# Side-chain replacements in a nanobody against an Acetobacter DsrE family protein

Target sequence: MSHPETEKADTNRGLAFFLCDNDFNRLHSAFMLAASALAMNRKVILFATGLGTKTLCREDRFDAAWQAAEAGLTAQGIATMATLREMIVAMHADLLVCETGLRRTGLKAEDMIEGVKIVGIPTFLDLSHDYKVITF

Starting nanobody: QVQLQESGGGLVQAGGSLRLSCAASGSIANVLLMTWYRQAPGKQREWVATMKFDGNTFYASSVEGRFTLSRDNAKNTVYLQMNSLKPEDTAVYYCNLVGDYKQYWGQGTQVTVSS

In silico complex, binder last:
Amino acid sequence: MSHPETEKADTNRGLAFFLCDNDFNRLHSAFMLAASALAMNRKVILFATGLGTKTLCREDRFDAAWQAAEAGLTAQGIATMATLREMIVAMHADLLVCETGLRRTGLKAEDMIEGVKIVGIPTFLDLSHDYKVITF
Amino acid sequence: QVQLQESGGGLVQAGGSLRLSCAASGSIANVLLMTWYRQAPGKQREWVATMKFDGNTFYASSVEGRFTLSRDNAKNTVYLQMNSLKPEDTAVYYCNLVGDYKQYWGQGTQVTVSS
């Protein structure tokens, strides 16, 4: 007799985001996709590594270029990174940052938003076992 | 371009109820996220509640069990039913809609809960 587990694999495969770039526009698209996936009941992992580590920092760690890009989104009526990040957290995405990425960028654990776990690539691969992996 | 107008705020005694409305000038049927935020004077804006695309809702722990989100697609309106109000719920309440890269904010409605 089939048990409850038979339905989970078919319809809502998770998305695992490998975020290694610090380009604001690429990251904004990634976060829009992640927020949309969560809104449609897809599980989401965000794994920030390399230069992408900054994407999971507290907002006060972003530079003037980031703030200018945010202001541009507001002026155009486009969802801001601040809004998308808040929603992604509220919808319980798994937030991961690479230990090596922290060292490379000079960022520390206390610079990350609440709920971020510091892991390595092997842990990311294990956690994303059944996910579709998308690199940004 | 969708515009949002909140209404239903006001002064109410502790233990009372209010229903906030967020009326959109266009269709909300395809909105991904419908969120209420609130901001008390001198504090950061606080997330209150969100309805997902599929109608599932979730709430901040401070309001869960007391506040209920709903929507009426025919009227392009999102509602926040607020029961058992406390002085701590005093704030300006903002409606936010996100869909397909677009984000819309209302101007806010004041809720004041007196003891």

The site on this DsrE family protein comprised helical residues between His28 and Met40 and between Thr83 and Met91, plus Asn41 and the loop around Ala79. The nanobody met it with all three CDR loops and its framework residues Tyr37 and Trp47. Numbering is sequential along each chain and follows no antibody scheme.

All structures and binding effects here are computed estimates that experiments would have to confirm. Each candidate was built from and compared with the parent, the best design up to that point. Replacements always refer to the nanobody.

## Leu32→Tyr and Asp100→Ser

The binder bearing Leu32→Tyr and Asp100→Ser was predicted to stick less well than the parent. Leu32 in CDR1 had rested on target Ser36, while Asp100 in CDR3 only grazed target Met32. A bulky ring may have crowded the helix, but the candidate could not be placed reliably, leaving the cause open.

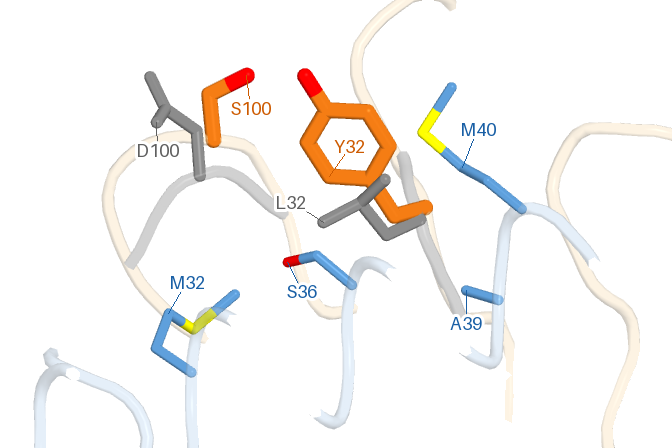
Leu32→Tyr and Asp100→Ser overlaid on the parent's pose near target Met32 and Ser36, with old side chains gray, new ones orange and target residues blue. Dashes in these pictures mark polar contacts in a single prediction; some don't hold up in repeat predictions, and the text doesn't count them.

## Tyr101→Ile and Lys102→Gly

Given Tyr101→Ile and Lys102→Gly in CDR3, the candidate was expected to fall short of the parent. Tyr101 had lain against target His28 and Met32, whereas Lys102 skimmed the target loop. No dependable pose emerged, but losing the ring or loosening the backbone with glycine could each have hurt.

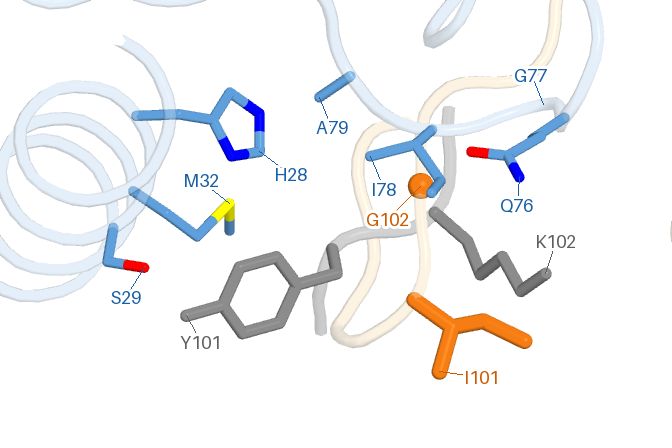
Tyr101→Ile and Lys102→Gly overlaid on the parent's pose near target His28, Met32 and Ala79.

## Gln103→Lys

The Gln103→Lys candidate looked like a far worse binder in the prediction. Gln103 in CDR3 had made a backbone hydrogen bond with target Gly77, touched Ala79 and hydrogen-bonded to Thr83. Lysine is longer, positive and unable to accept a side-chain hydrogen bond, which may have mattered, although its pose was uncertain.

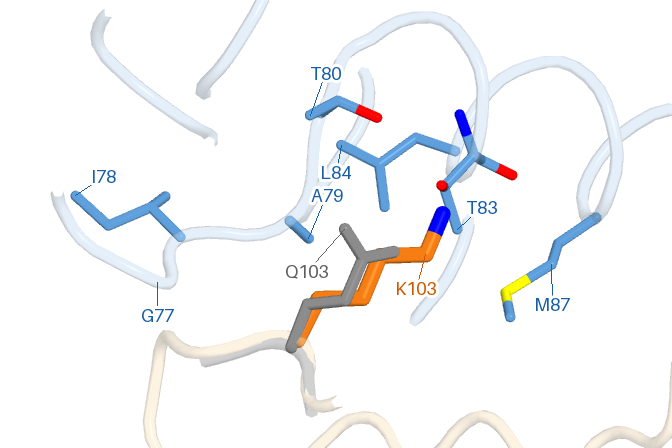
Gln103→Lys overlaid on the parent's pose near target Gly77, Ala79 and Thr83.

## Thr35→Val and Lys102→Leu

Together, Thr35→Val and Lys102→Leu lowered predicted affinity. Thr35 in CDR1 had only brushed target Met87, and Lys102 the loop around Gly77. Those faint contacts did not explain the loss, and the candidate had no trustworthy pose.

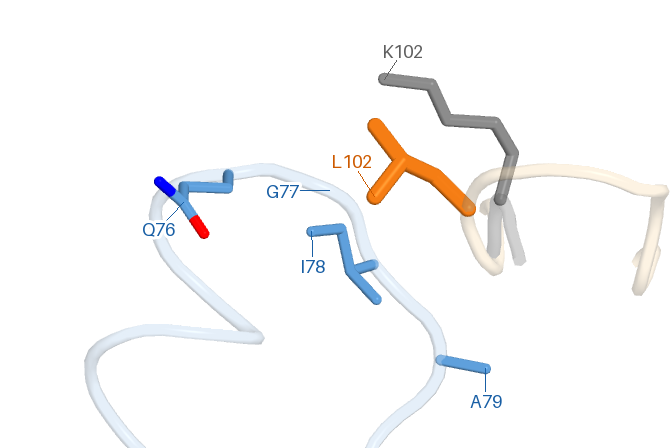
Lys102→Leu overlaid on the parent's pose beside target Gln76 through Ala79.

## Asp54→Thr and Tyr101→Trp

Set against the parent, the candidate with Asp54→Thr and Tyr101→Trp showed far superior computed binding and became the new parent. Thr54 in CDR2 kept the hydrogen bond to target Asn41 and added packing against Met40 and Asn41, plausibly through its methyl group. The broader Trp101 ring reached target Ser29 as well as His28 and Met32, and the backbone bond to Ala79 survived. Elsewhere, binder Trp47 gained contact with target Glu86, and binder Phe53 with target Ala39. Either replacement, or both, could have driven the gain.

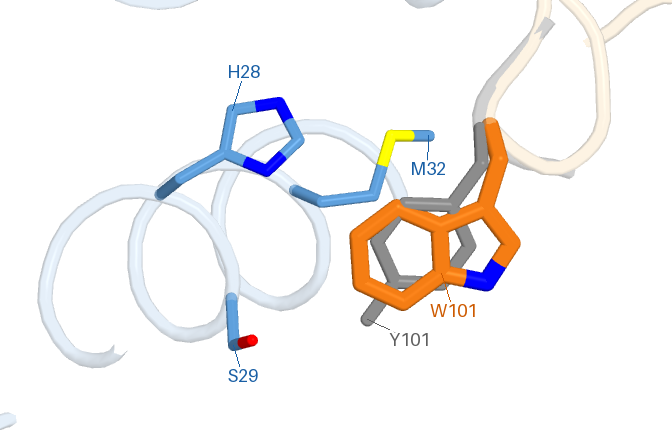
Tyr101→Trp beside target His28, Ser29 and Met32.

## Phe58→Trp and Trp101→Phe

The binder bearing Phe58→Trp and Trp101→Phe was predicted to stick far less well than the parent. Phe58 in CDR2 had lain on target Ala90, Met91 and His92. A larger ring there might have been crowded, while a smaller one at 101 might have covered less helix. Without a reliable pose, both remained conjectures.

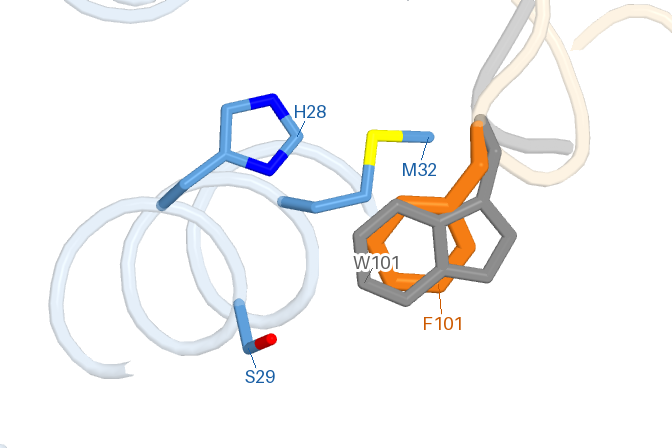
Trp101→Phe beside target His28, Ser29 and Met32.

## Leu32→Asn and Lys52→Trp

Given Leu32→Asn and Lys52→Trp, binding was expected to fall far short of the parent's. Lys52 in CDR2 had laid its carbon chain on target Ala39 and Met91 and hydrogen-bonded to Asn41 and the Leu38 backbone. Rigid tryptophan probably could not serve both roles, and asparagine removed a nonpolar surface facing target Ser36. The new pose was unresolved.

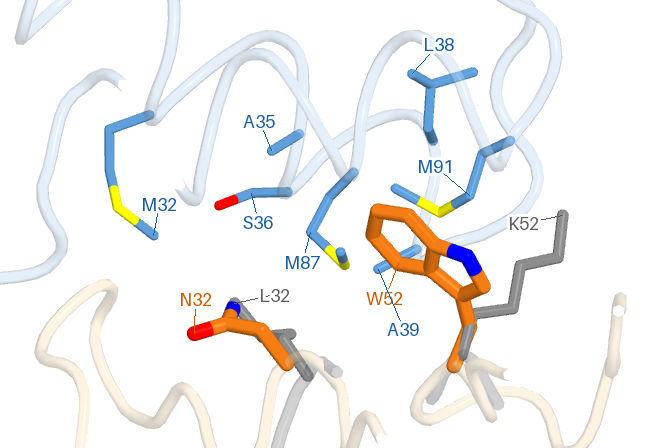
Lys52→Trp and Leu32→Asn overlaid on the parent's pose near target Ser36, Leu38, Ala39 and Met91.

## Thr54→Asp and Trp101→Arg

The Thr54→Asp, Trp101→Arg candidate looked like a far worse binder in the modelling and had no credible pose. Aspartate had earlier lacked threonine's packing on target Met40, and charged, flexible arginine seemed a poor substitute for a ring lying against target His28 and Met32.

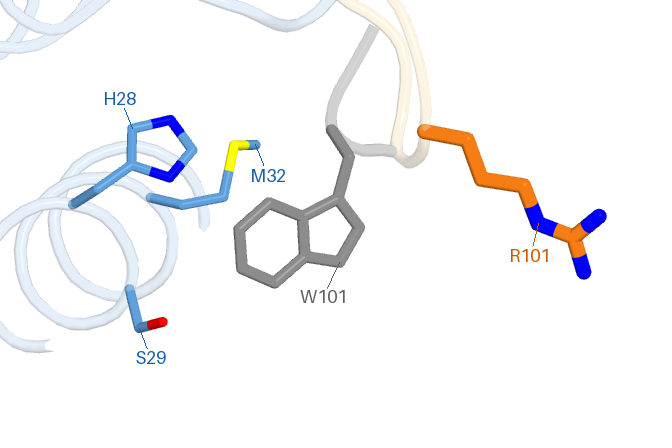
Trp101→Arg overlaid on the parent's pose near target His28, Ser29 and Met32.

## Leu33→Met and Phe58→Ile

Leu33→Met with Phe58→Ile left predicted affinity about unchanged, so the parent stayed. In CDR1, Met33 kept leucine's contacts with target Met87 and Met91 but traded Ala39 for Ala35. Ile58 held target Ala90 and Met91 while leaving His92. Binder Tyr37 and Trp47 both lost touch with target Glu86. Such a tie can mean neutral replacements or opposing effects.

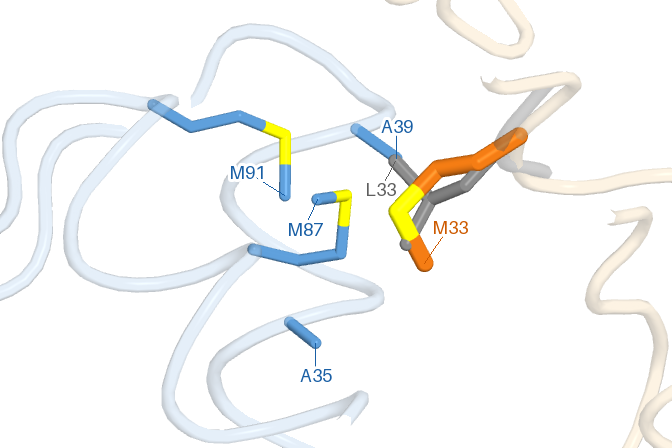
Leu33→Met among target Ala35, Ala39, Met87 and Met91.

## Gln103→Glu

Set against the parent, Gln103→Glu gave much the same computed binding and was not kept. Glutamate preserved glutamine's contacts and added a hydrogen bond to the target Thr80 backbone, while binder Tyr37 lost its bond to target Glu86. Unlike lysine, it retains glutamine's shape and can accept hydrogen bonds, which may explain why it was tolerated.

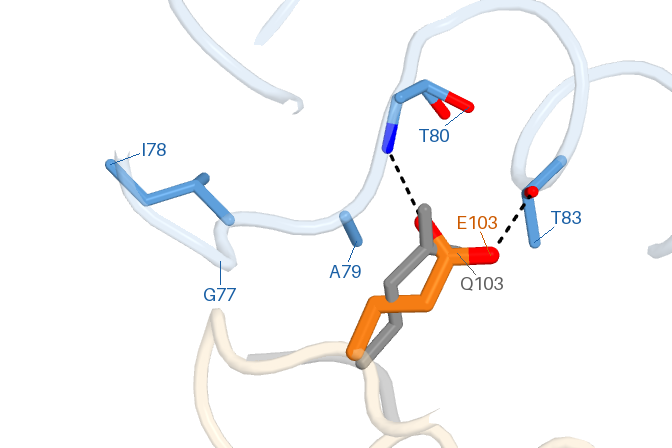
Gln103→Glu beside target Gly77, Ala79, Thr80 and Thr83.

## Thr54→Ile and Asn56→Ser

The binder bearing Thr54→Ile and Asn56→Ser in CDR2 was predicted to stick far less well than the parent. Isoleucine lacks the hydroxyl with which Thr54 could bond to target Asn41, a residue Asn56 had only grazed. That loss was a plausible cause, though no firm pose supported it.

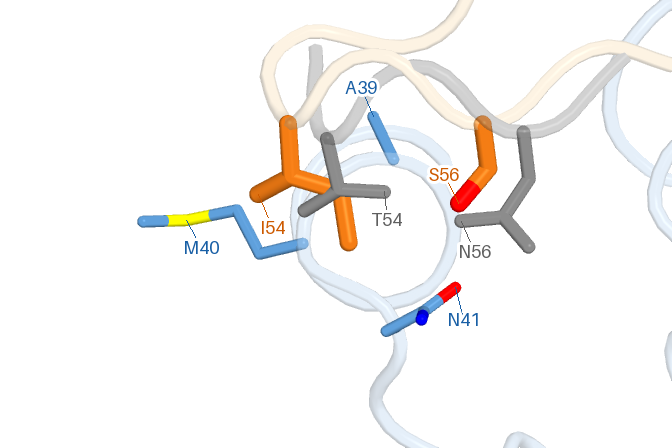
Thr54→Ile and Asn56→Ser near target Ala39, Met40 and Asn41.

## Phe58→Ile

Given Phe58→Ile alone, the candidate was expected to surpass the parent, and it took over that role. Ile58 again kept target Ala90 and Met91 and gave up His92. Binder Trp47 gained contact with target Met87, binder Phe53 with target Met40, and binder Asn56 bonded to target Asn41, although Lys52 lost its bond to the target Leu38 backbone. The smaller side chain may have let its neighbors settle closer. In hindsight, Leu33→Met had probably cancelled this benefit.

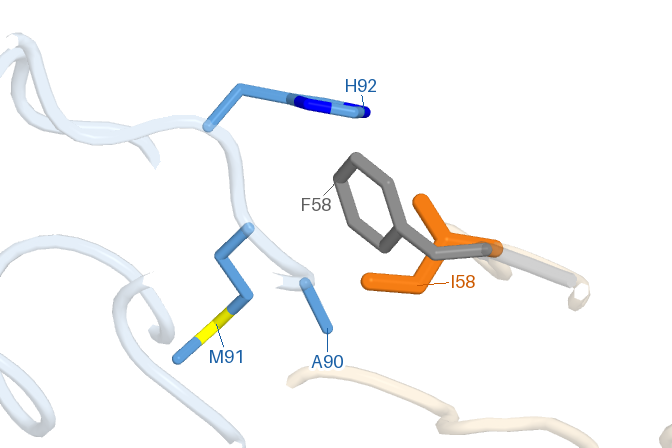
Phe58→Ile beside target Ala90, Met91 and His92.

## Leu33→Ile and Asn56→Phe

The Leu33→Ile, Asn56→Phe candidate looked like a far worse binder in the prediction. Ile33 touched the same target residues as leucine, but Phe56 gave up the hydrogen bond to target Asn41 and lay against Glu5 instead. Binder Thr35 and Trp47 left target Met87, and Ile58 left target Ala90. New contacts from binder Lys52 and Val98 apparently did not compensate.

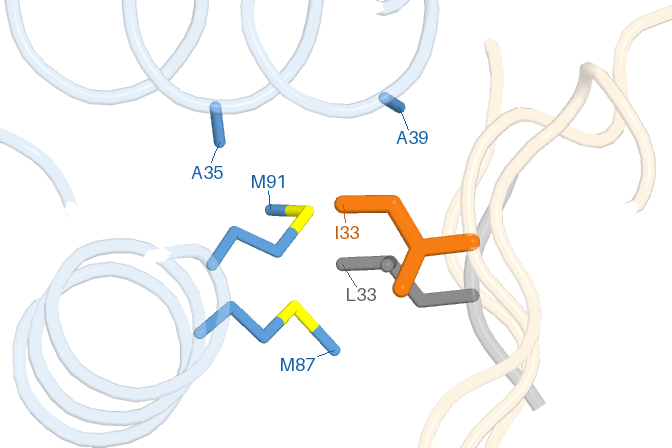
Leu33→Ile among target Ala35, Ala39, Met87 and Met91.

## Leu33→Ile and Thr35→Val

Leu33→Ile with Thr35→Val lowered predicted affinity. Ile33 added target Ala35 to its contacts, and Val35 touched target Met87 as threonine had. However, binder Trp47 and Ile58 again lost target Met87 and Ala90, respectively, and Gln103 lost a bond to target Thr80. The repeated losses suggested that isoleucine, branching close to the backbone, disturbed nearby packing, though it was never tested alone.

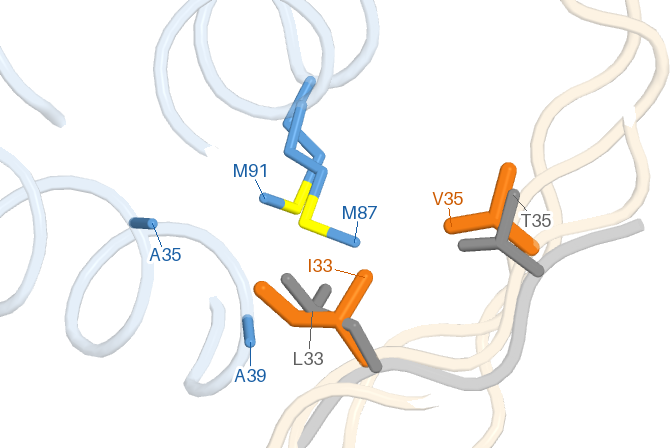
Leu33→Ile and Thr35→Val near target Ala35, Ala39, Met87 and Met91.

## Trp101→Val

Set against the parent, Trp101→Val showed inferior computed binding. Valine kept the backbone bond to target Ala79 and touched Ile78, but no longer reached His28, Ser29 or Met32. This single replacement suggested that the ring's coverage of the helix mattered in itself.

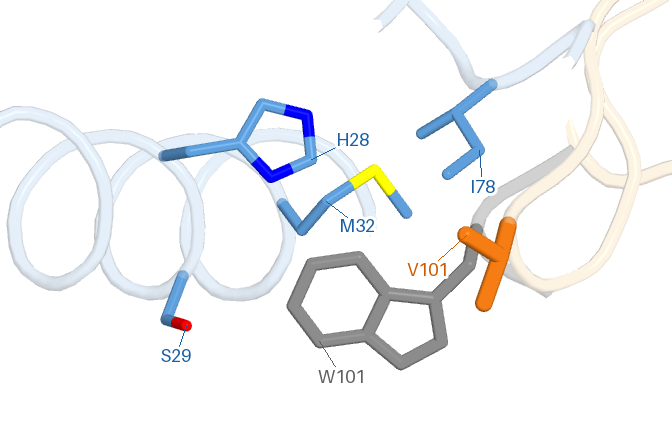
Trp101→Val near target His28, Ser29, Met32 and Ile78.

## Thr54→Asn and Lys102→Phe

The binder bearing Thr54→Asn and Lys102→Phe was predicted to stick far less well than the parent. Asn54 still bonded to target Asn41 but lost threonine's packing on Met40 and Asn41 and its backbone bond to Ala39. Binder Phe53 also left target Ala39, while Phe102 gained contact with target Ile78. A hydrogen bond alone seemed insufficient at 54, although Phe102 may have shared the blame.

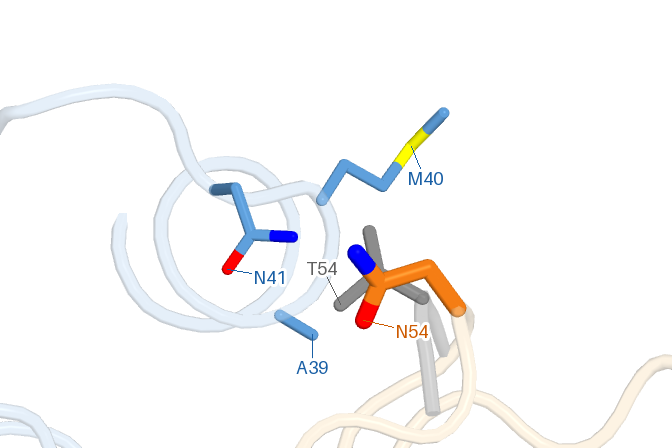
Thr54→Asn beside target Ala39, Met40 and Asn41.

## Thr50→Val and Gln103→Glu

Given Thr50→Val and Gln103→Glu, the candidate was expected to surpass the parent, and both were kept. Val50 in CDR2 touched target Met87 as threonine had, with a methyl replacing the hydroxyl. Glu103 bonded to target Thr83 and the Thr80 backbone, while binder Ile58 lost target Ala90. Glutamate alone had been neutral in an earlier parent, so a better nonpolar match to Met87 was a plausible explanation, but Val50 was never isolated.

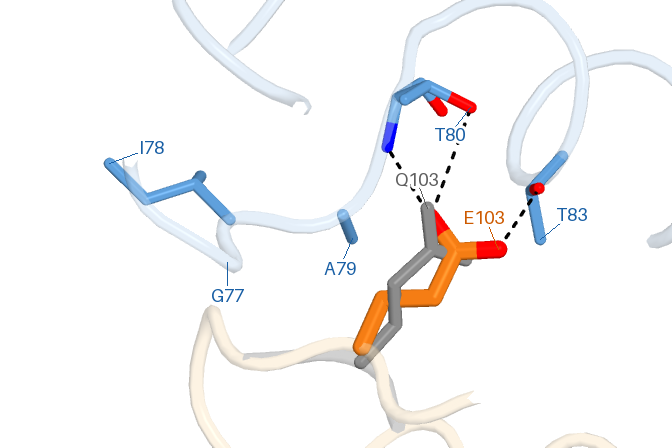
Gln103→Glu beside target Gly77, Ala79, Thr80 and Thr83.

## The resulting design

The best design overall carried Thr50→Val, Asp54→Thr, Phe58→Ile, Tyr101→Trp and Gln103→Glu. It was predicted to bind far better than the starting nanobody, with a confidently modelled interface.

Final nanobody: QVQLQESGGGLVQAGGSLRLSCAASGSIANVLLMTWYRQAPGKQREWVAVMKFTGNTIYASSVEGRFTLSRDNAKNTVYLQMNSLKPEDTAVYYCNLVGDWKEYWGQGTQVTVSS

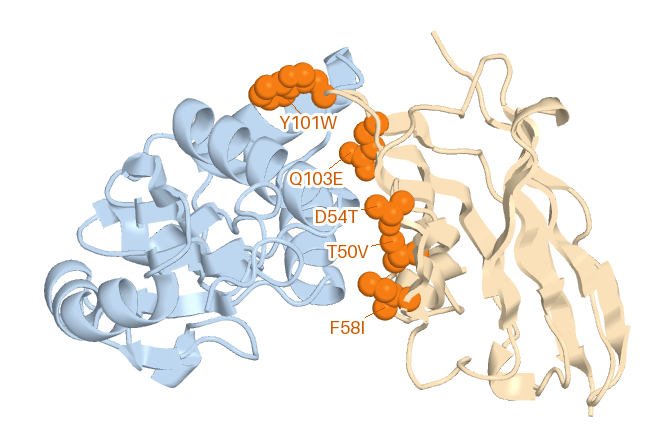
The final complex, with the target pale blue, the binder pale orange and side chains differing from the start as orange spheres.

## What this target wants from a binder

Over target Ala39, Met87 and Met91, the predictions favored well-fitted nonpolar side chains: binder Leu33, Trp47, Val50 and Ile58. Around target Met40 and Asn41, they favored packing combined with hydrogen bonding, supplied by binder Lys52, Phe53, Thr54 and Asn56.

In CDR3, they favored a broad ring at 101, with tryptophan covering target His28, Ser29 and Met32. Position 103 suited a hydrogen-bond acceptor, glutamate or glutamine, facing target Thr80 and Thr83. Both positions also held the target loop through backbone bonds.

The clearest things to avoid were lysine at 103 and a side chain as small as valine at 101. Evidence from paired replacements also argued, less firmly, against isoleucine at 33, large rings at 52, 56 or 58, giving up threonine at 54, and changing Leu32 or Lys102.